# Shaping a nanobody against a bacterial YcfA family protein

The target was a bacterial YcfA family protein with this sequence: MGGPRKTRAVRAALLSKGFIADDTHHEMFWLVVEGRKTSIRTRISHGVAEYGDNLLALVARQAGLSKQELYRLIDCPMDAEKLKRLLVERGKVRL

The starting nanobody, numbered sequentially along its chain, was: DVQLQASGGGSVQAGGSLRLSCVASQNLSRFIQVGWYRQVPGSQRERVALINLDFIMYAGSVEGRFTISRDNAKNSIYLQMNNLKPEDSAVYYCRAAGEDVYWGQGTQVTVSS

In silico complex, binder last:
């Protein structure tokens, strides 16, 4: 639905759905498809314990998702294959 | 919380091999992503290899020479390094990520020509 989500939950969700994490000062995530990084990327700031609605909307936009789709990714089992198909269908990822 | 202990570094001549190990103090299976990074003094830490659930990814400079693996039963992450080159000399750090992120203390690899 809506509301804030814990940064830890967002991180785990992104990793579980095929993003890889960078270890720089700002935690950067890239979606990997068929062993290659795509242009789909988003970031999570260190030191932020919860992401509110506006920040989650930004993460969703950067990931090529609607905000509701991001909530489903965090809360529900949108598996990595479904995410990849969706982004390819939308022209956000090219195989 | 969770501690990662990296080991297996050392000195080797170019063309040689080393195997790095990283032992987690707790159940490694809770981590979605595990990997190895390396750093030369004065430079930023760079990704060498990682395992995320469904895939393994290598830096281009090590592909075909290095192999990452994980053994959840032994709470261990490994990096087999073959055909080592002087440019592989660095401190190697293991990393485990899930809800939280943990780093090992590092192990020095030195490759002489």
């Amino acid at each position: 639905m809506g509301g804030p989500r814990k940064t830890r939950a967002v991180r785990a969700a992104l990793l579980s759905k095929g993003f890889i994490a960078d270890d720089t000062h700002h935690e950067m995530f890239w979606l990997v498809v068929e062993g290659r990084k795509t242009s789909i990327r988003t970031r999570i700031s260190h030191g932020v314990a919860e992401y509110g609605d506006n920040l989650l909307a930004l993460v969703a936009r950067q990931a090529g998702l609607s905000k509701q789709e991001l909530y489903r990714l965090i809360d529900c089992p949108m598996d990595a294959e479904k995410l990849k198909r969706l982004l390819v269908e939308r022209g956000k990822v090219r195989l | 919380d969770v501690q990662l202990q990296a080991s297996g570094g050392g000195s080797v001549q170019a063309g040689g091999s080393l195997r790095l190990s990283c032992v987690a103090s707790q159940n490694l299976s809770r981590f979605i992503q595990v990997g190895w990074y390396r750093q030369v003094p004065g430079s930023q830490r760079e990704r060498v290899a990682l395992i995320n659930l469904d895939f393994i990814m290598y830096a281009g400079s090590v592909e075909g020479r290095f192999t990452i693996s994980r053994d959840n039963a032994k709470n261990s992450i490994y990096l087999q390094m073959n055909n080592l080159k002087p440019e592989d000399s660095a401190v190697y750090y293991c990393r485990a990520a899930g809800e939280d992120v943990y780093w090992g203390q590092g192990t020095q690899v030195t490759v002489s020509s």

All structures and binding outcomes described here were predicted by computer, and none was measured in an experiment.

## CDR3 and CDR2 beside the target helix

Mutating binder Val101 to Ile was predicted to tighten binding. In CDR3, valine had rested against target Arg11, whereas the larger isoleucine met target His26. Elsewhere, binder Arg47 gained a salt bridge to target Asp23, while binder Arg95 lost one to target Glu27, so the benefit may have reflected a wider adjustment. This variant became the working design, the basis for further mutations.

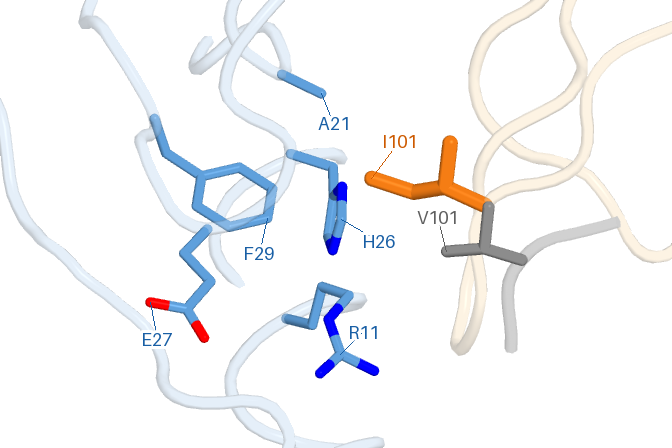
Val101 to Ile, with the old side chain gray, the new one orange, and target residues including Arg11 and His26 blue. In every panel, a dashed line is a polar contact in that particular model; a bond that most other predictions lack is treated as absent in the text.

With binder Gly98 changed to Phe, the nanobody was predicted to bind more weakly. Like the glycine, the ring only grazed Arg11, Ala12 and Leu15 of the target helix, and binder Gln33 and Arg95 lost contacts with target Ala21. The added bulk apparently brought no useful packing, and glycine stayed.

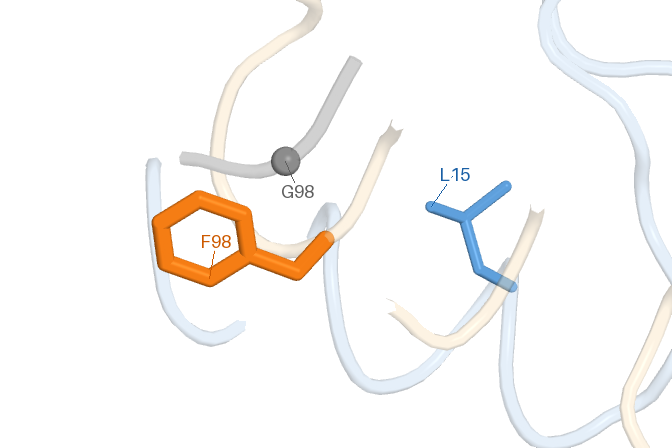
Gly98 to Phe, beside target Leu15.

Changing binder Leu53 to Lys in CDR2 gave tighter predicted binding. Both side chains lay against target Ser16, whose polar hydroxyl may suit lysine better. In the binder framework, Tyr37 gained hydrogen bonds to target Asp22 and the Ala21 backbone, although binder Gln33 lost hydrogen bonds to the target backbone. Lys53 joined Ile101 in the working design.

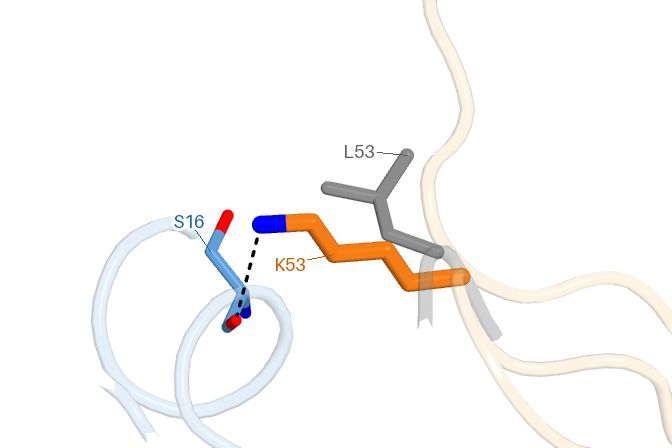
Leu53 to Lys, beside target Ser16.

A variant combining binder Lys53 to Gly, Met57 to Leu and Ile101 to Thr was predicted to bind more weakly. Glycine gave up target Ser16, and leucine scarcely reached target Ile20 and Val32, where the longer methionine had packed. Ile101, which in this working design lay against target Arg11, gave way to a threonine against target His26. Lost packing was a plausible cause, but no single mutation could be blamed, and none was kept.

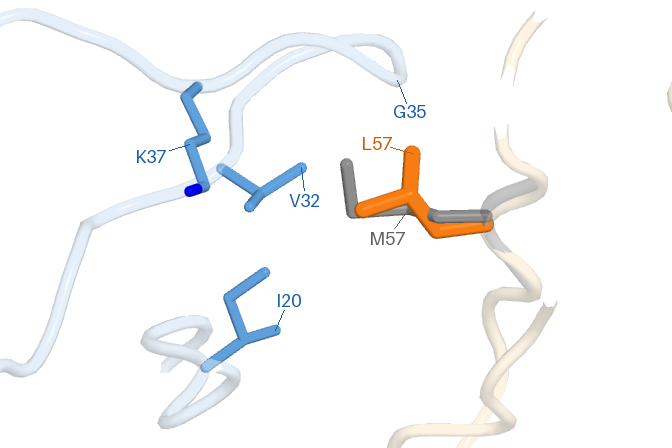
Met57 to Leu, with target Ile20, Val32, Gly35 and Lys37.

## Where the target helix turns into a strand

Binder Asn52 to Tyr made predicted binding much weaker. Asparagine had hydrogen-bonded to the backbone of target Leu15 and touched Ile20. Tyrosine kept these contacts, added a bond to the target Gly18 backbone and spread over Leu15, Gly18 and Phe19. However, binder Ile32 and Gln33 lost packing against the target helix, suggesting that the ring fitted at CDR1's expense. The variant was set aside.

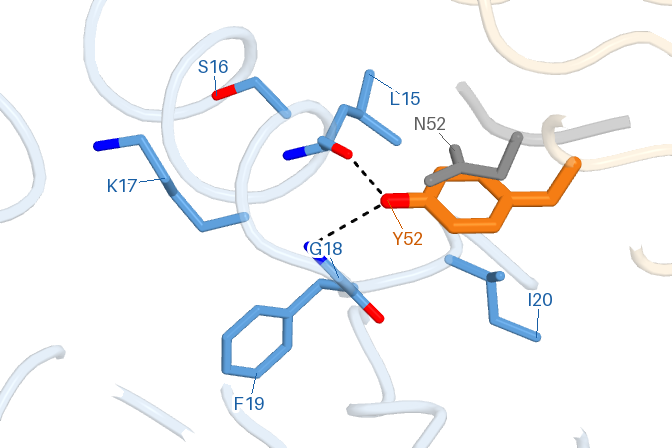
Asn52 to Tyr, with target Leu15 through Ile20.

Binder Gly98 to Phe, now in the design carrying Lys53, again weakened predicted binding. This time the ring reached target Ala12, but binder Ile32, Gln33 and Lys53 lost their respective contacts with target Ala12, Leu15 and Ser16. The exchange seemed unfavorable, and the working design was unchanged.

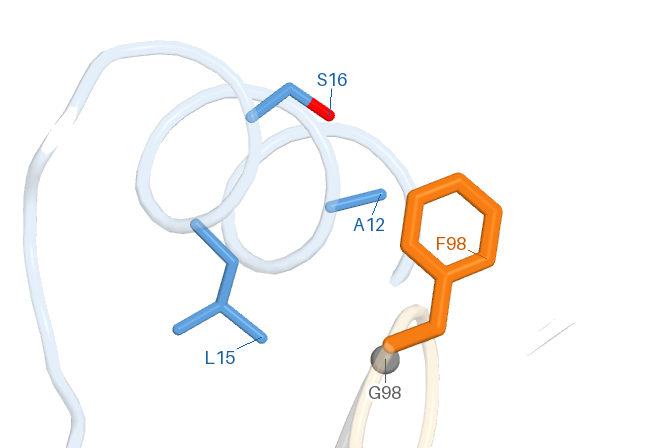
Gly98 to Phe, with target Ala12, Leu15 and Ser16.

Together, binder Asn52 to Tyr, Ala97 to Thr and Gly98 to Phe produced a variant predicted to bind more tightly. Tyr52 covered target Leu15 and Gly18 through Ile20, with hydrogen bonds to the Leu15 and Gly18 backbone. Phe98 met target Ala12, while Thr97 only brushed target Arg11 and Leu15. CDR1 again lost helix contacts, but binder Gln33 and Tyr37 gained hydrogen bonds to the target backbone at Ala21 and Asp23, respectively.

All three mutations entered the working design. Tyr52 and Phe98 had each been harmful alone in the same background, so their effects depended on the accompanying mutations. Thr97 was never tested alone, and the contacts did not show whether it supported the rings or they supported each other.

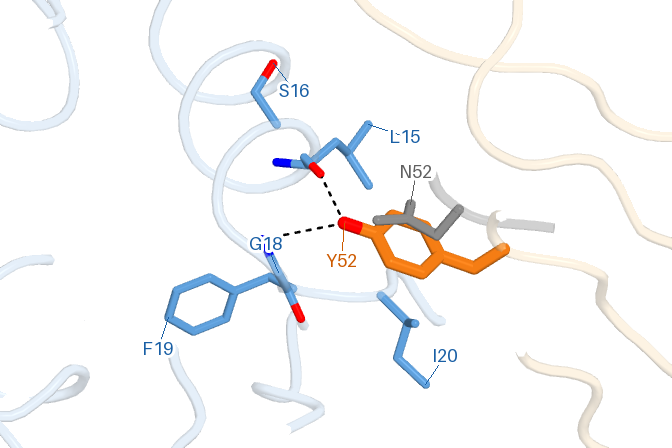
Asn52 to Tyr, with target Leu15, Ser16, Gly18, Phe19 and Ile20.

Shortening binder Gln33 to Asn was predicted to weaken binding. This CDR1 position kept its hydrogen bond to the backbone of target Ala21 but now packed against Leu15 instead of Ala21. Binder Met57 also left target Ile20 as binder Leu50 gained contact with it. Glutamine's extra reach may have seated the strand better, and it was retained.

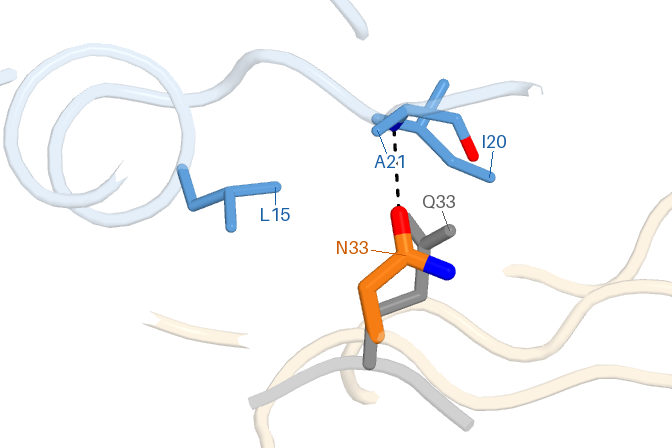
Gln33 to Asn, with target Leu15, Ile20 and Ala21.

Binder Leu50 to Arg, Tyr52 to Leu and Phe98 to Leu, made together, gave far weaker predicted binding and were discarded. No reliable bound arrangement emerged, so new contacts could not be read. The variant removed tyrosine's hydrogen-bonding group and put a charge at a position that had bordered target Ile20 and Ala21. Either change could have contributed.

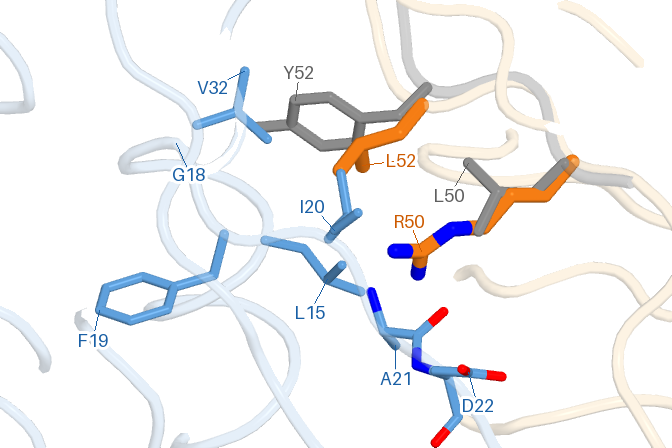
Tyr52 to Leu and Leu50 to Arg, laid onto the earlier design's pose, with target residues including Leu15, Ile20 and Asp22.

## Charged and nonpolar contacts along the helix and turn

Lengthening binder Asp100 to Glu left predicted binding about the same. Either acid formed a salt bridge with target Arg8. Glu100 also packed against that arginine, while binder Glu99 ceased to. The pairing seemed to tolerate either length, and Asp100 stayed.

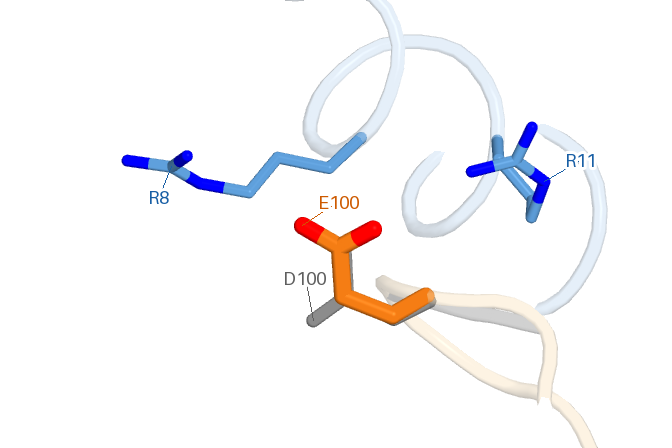
Asp100 to Glu, with target Arg8 and Arg11.

When binder Tyr52 was changed to Met, the nanobody was predicted to bind far more weakly. Methionine touched target Gly18 and Ile20 but made none of tyrosine's hydrogen bonds. The binder shifted, regaining helix contacts through its Ile32 but losing bonds to the target backbone at Ala21 and Asp23. Nonpolar packing alone appeared insufficient, and tyrosine remained.

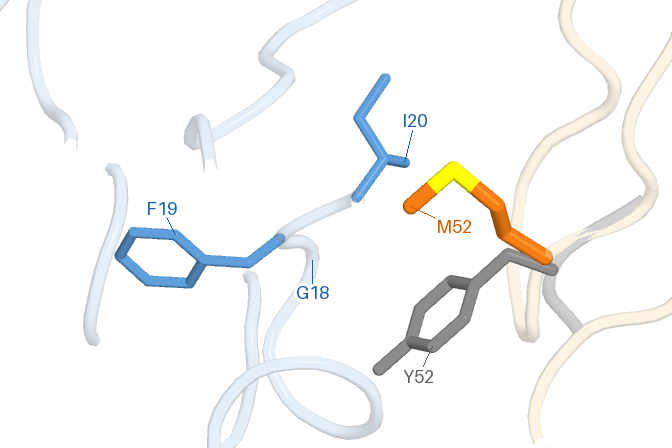
Tyr52 to Met, with the old binder laid onto the new pose beside target Gly18, Phe19 and Ile20.

Binder Phe98 to Leu made little difference to predicted binding. Leucine sat against target Ala12 as phenylalanine had, suggesting that this small nonpolar surface did not require an aromatic partner. The working design kept Phe98.

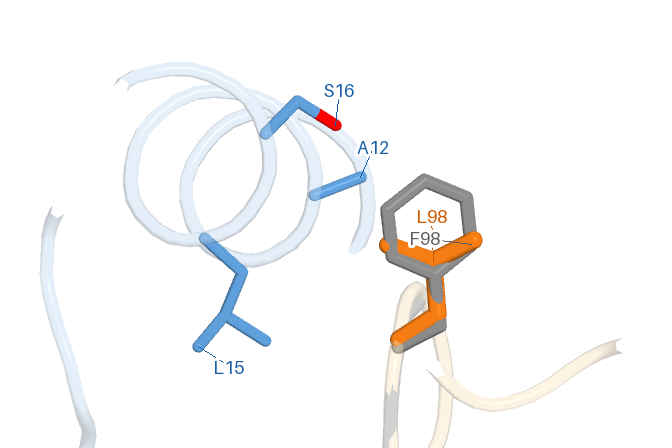
Phe98 to Leu, with target Ala12, Leu15 and Ser16.

Reducing binder Tyr52 to Ser sharply weakened predicted binding. Serine made only glancing contact with target Leu15, the nanobody moved, and binder Tyr37 lost its hold on target Asp23. A hydroxyl on so short a side chain probably could not reach the backbone groups that tyrosine had engaged. The mutation was dropped.

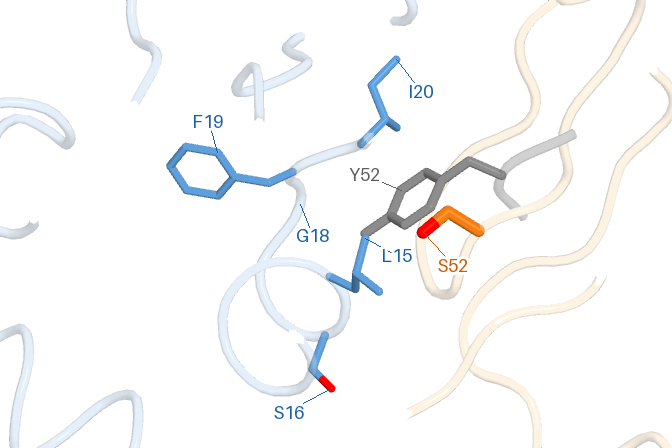
Tyr52 to Ser, with target Leu15, Ser16, Gly18, Phe19 and Ile20.

The binder Lys53 to Arg variant was predicted to bind about as tightly as the working design. Lysine by now only skimmed target Ser16, whereas arginine hydrogen-bonded to its backbone. The new bond brought no clear benefit, perhaps because water could serve that backbone equally well, and Lys53 stayed.

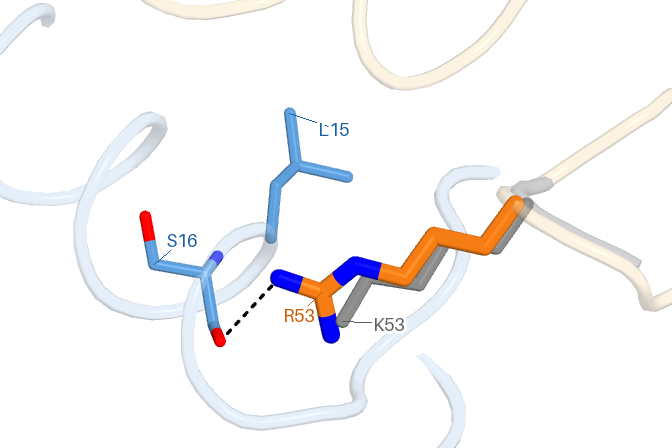
Lys53 to Arg, with target Leu15 and Ser16.

Changing binder Phe98 to Tyr also left predicted binding essentially unchanged. Tyrosine retained the contact with target Ala12 and extended to Ser16. The added hydroxyl seemed tolerated without being useful, and it was not adopted.

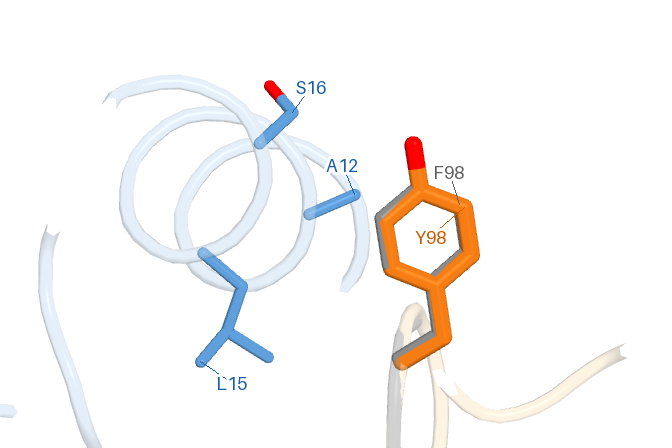
Phe98 to Tyr, with target Ala12, Leu15 and Ser16.

With binder Tyr52 mutated to Lys, predicted binding held roughly steady. Lysine lost target Gly18 but preserved the hydrogen bond to the Leu15 backbone and the packing against Leu15, Phe19 and Ile20. Like tyrosine, it carries a hydrogen-bond donor at the end of a long nonpolar body, which may explain why it could substitute where methionine and serine could not. Tyr52 was retained.

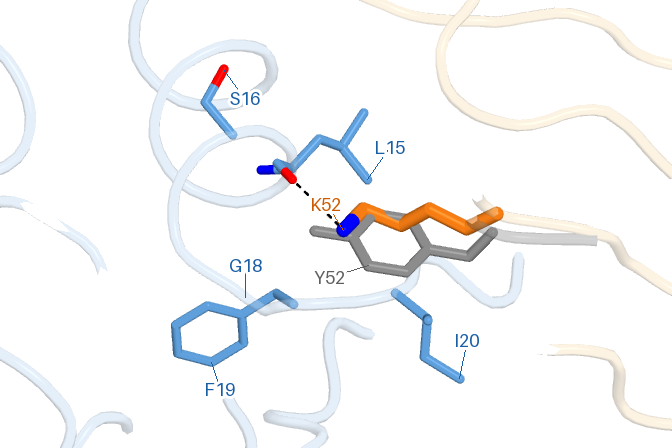
Tyr52 to Lys, with target Leu15, Ser16, Gly18, Phe19 and Ile20.

Combining binder Ile32 to Val, Tyr52 to Thr and Phe98 to Tyr gave much weaker predicted binding, and the variant was rejected. It could not be placed on the target with confidence. Since Tyr98 alone had been neutral, suspicion fell on the shortened side chains at binder positions 32 and 52, both formerly against target Leu15, though their effects were not separated.

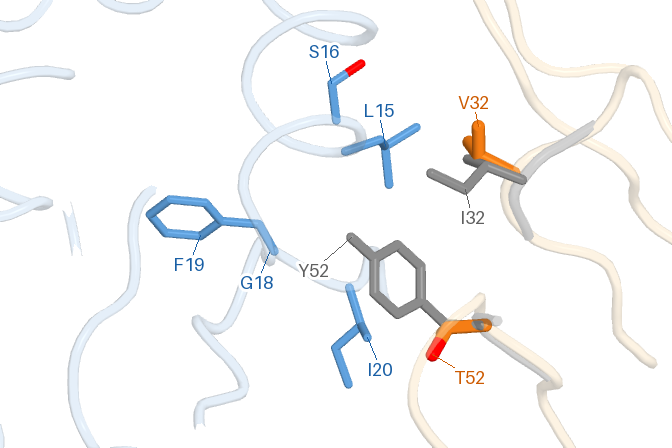
Tyr52 to Thr and Ile32 to Val, laid onto the earlier design's pose, with target residues including Leu15, Gly18 and Ile20.

A variant with binder Tyr52 to Ile, Arg95 to Phe and Phe98 to Met was predicted to bind far more weakly and yielded no dependable complex. Isoleucine could not supply tyrosine's hydrogen bonds, and phenylalanine could not replace arginine's salt bridges to target Asp23 and Glu27. Either loss might have mattered, and none of the mutations was kept.

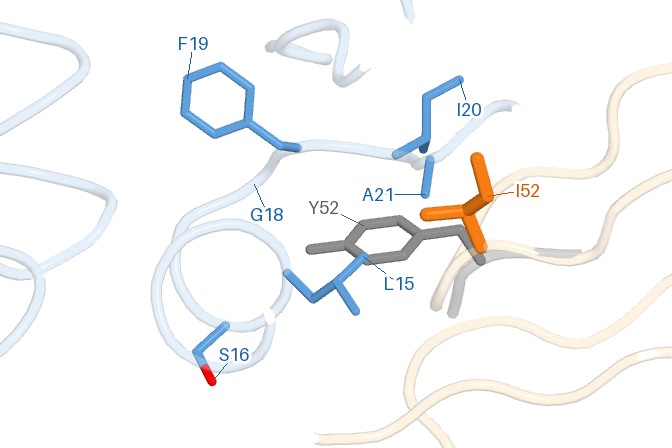
Tyr52 to Ile, laid onto the earlier design's pose, with target residues including Leu15, Gly18, Ile20 and Ala21.

## The interface as a whole

The best design carried binder Asn52 to Tyr, Leu53 to Lys, Ala97 to Thr, Gly98 to Phe and Val101 to Ile. It was predicted to bind far more tightly than the starting nanobody, with a confidently modelled interface.

Its sequence was: DVQLQASGGGSVQAGGSLRLSCVASQNLSRFIQVGWYRQVPGSQRERVALIYKDFIMYAGSVEGRFTISRDNAKNSIYLQMNNLKPEDSAVYYCRATFEDIYWGQGTQVTVSS

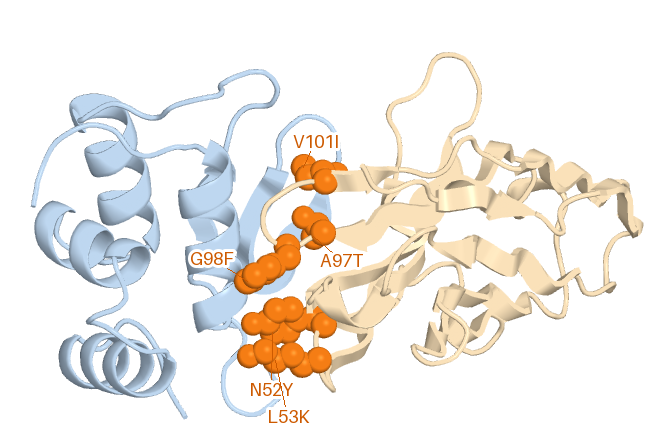
The final complex, with the target pale blue, the binder pale orange, and side chains that differ from the start as orange spheres.

The predictions favored a binder that gripped the target where its helix turned into a strand. With Thr97 and Phe98 present, binder position 52 did best with a long hydrogen-bond donor, Tyr or Lys, that bonded to the target Leu15 backbone while covering Phe19 and Ile20. Binder position 98 accepted Phe, Leu or Tyr against target Ala12. Gln was preferred to Asn at binder position 33, Lys or Arg to Leu at 53, and Ile to Val at 101.

Around this center, the favored models matched nonpolar surfaces and opposite charges, although most of these pairings were not tested individually. Binder Phe55 and Met57 covered target Ile20, acids at binder positions 99 and 100 paired with target Arg8, and binder Tyr37, Arg47, Arg95 and Trp103 met the acidic patch of target Asp22, Asp23 and Glu27.

The predictions argued against a short or purely nonpolar side chain at position 52 in the final binder, and against introducing Tyr52 or Phe98 alone. Those rings were favored only when they arrived together with Thr97.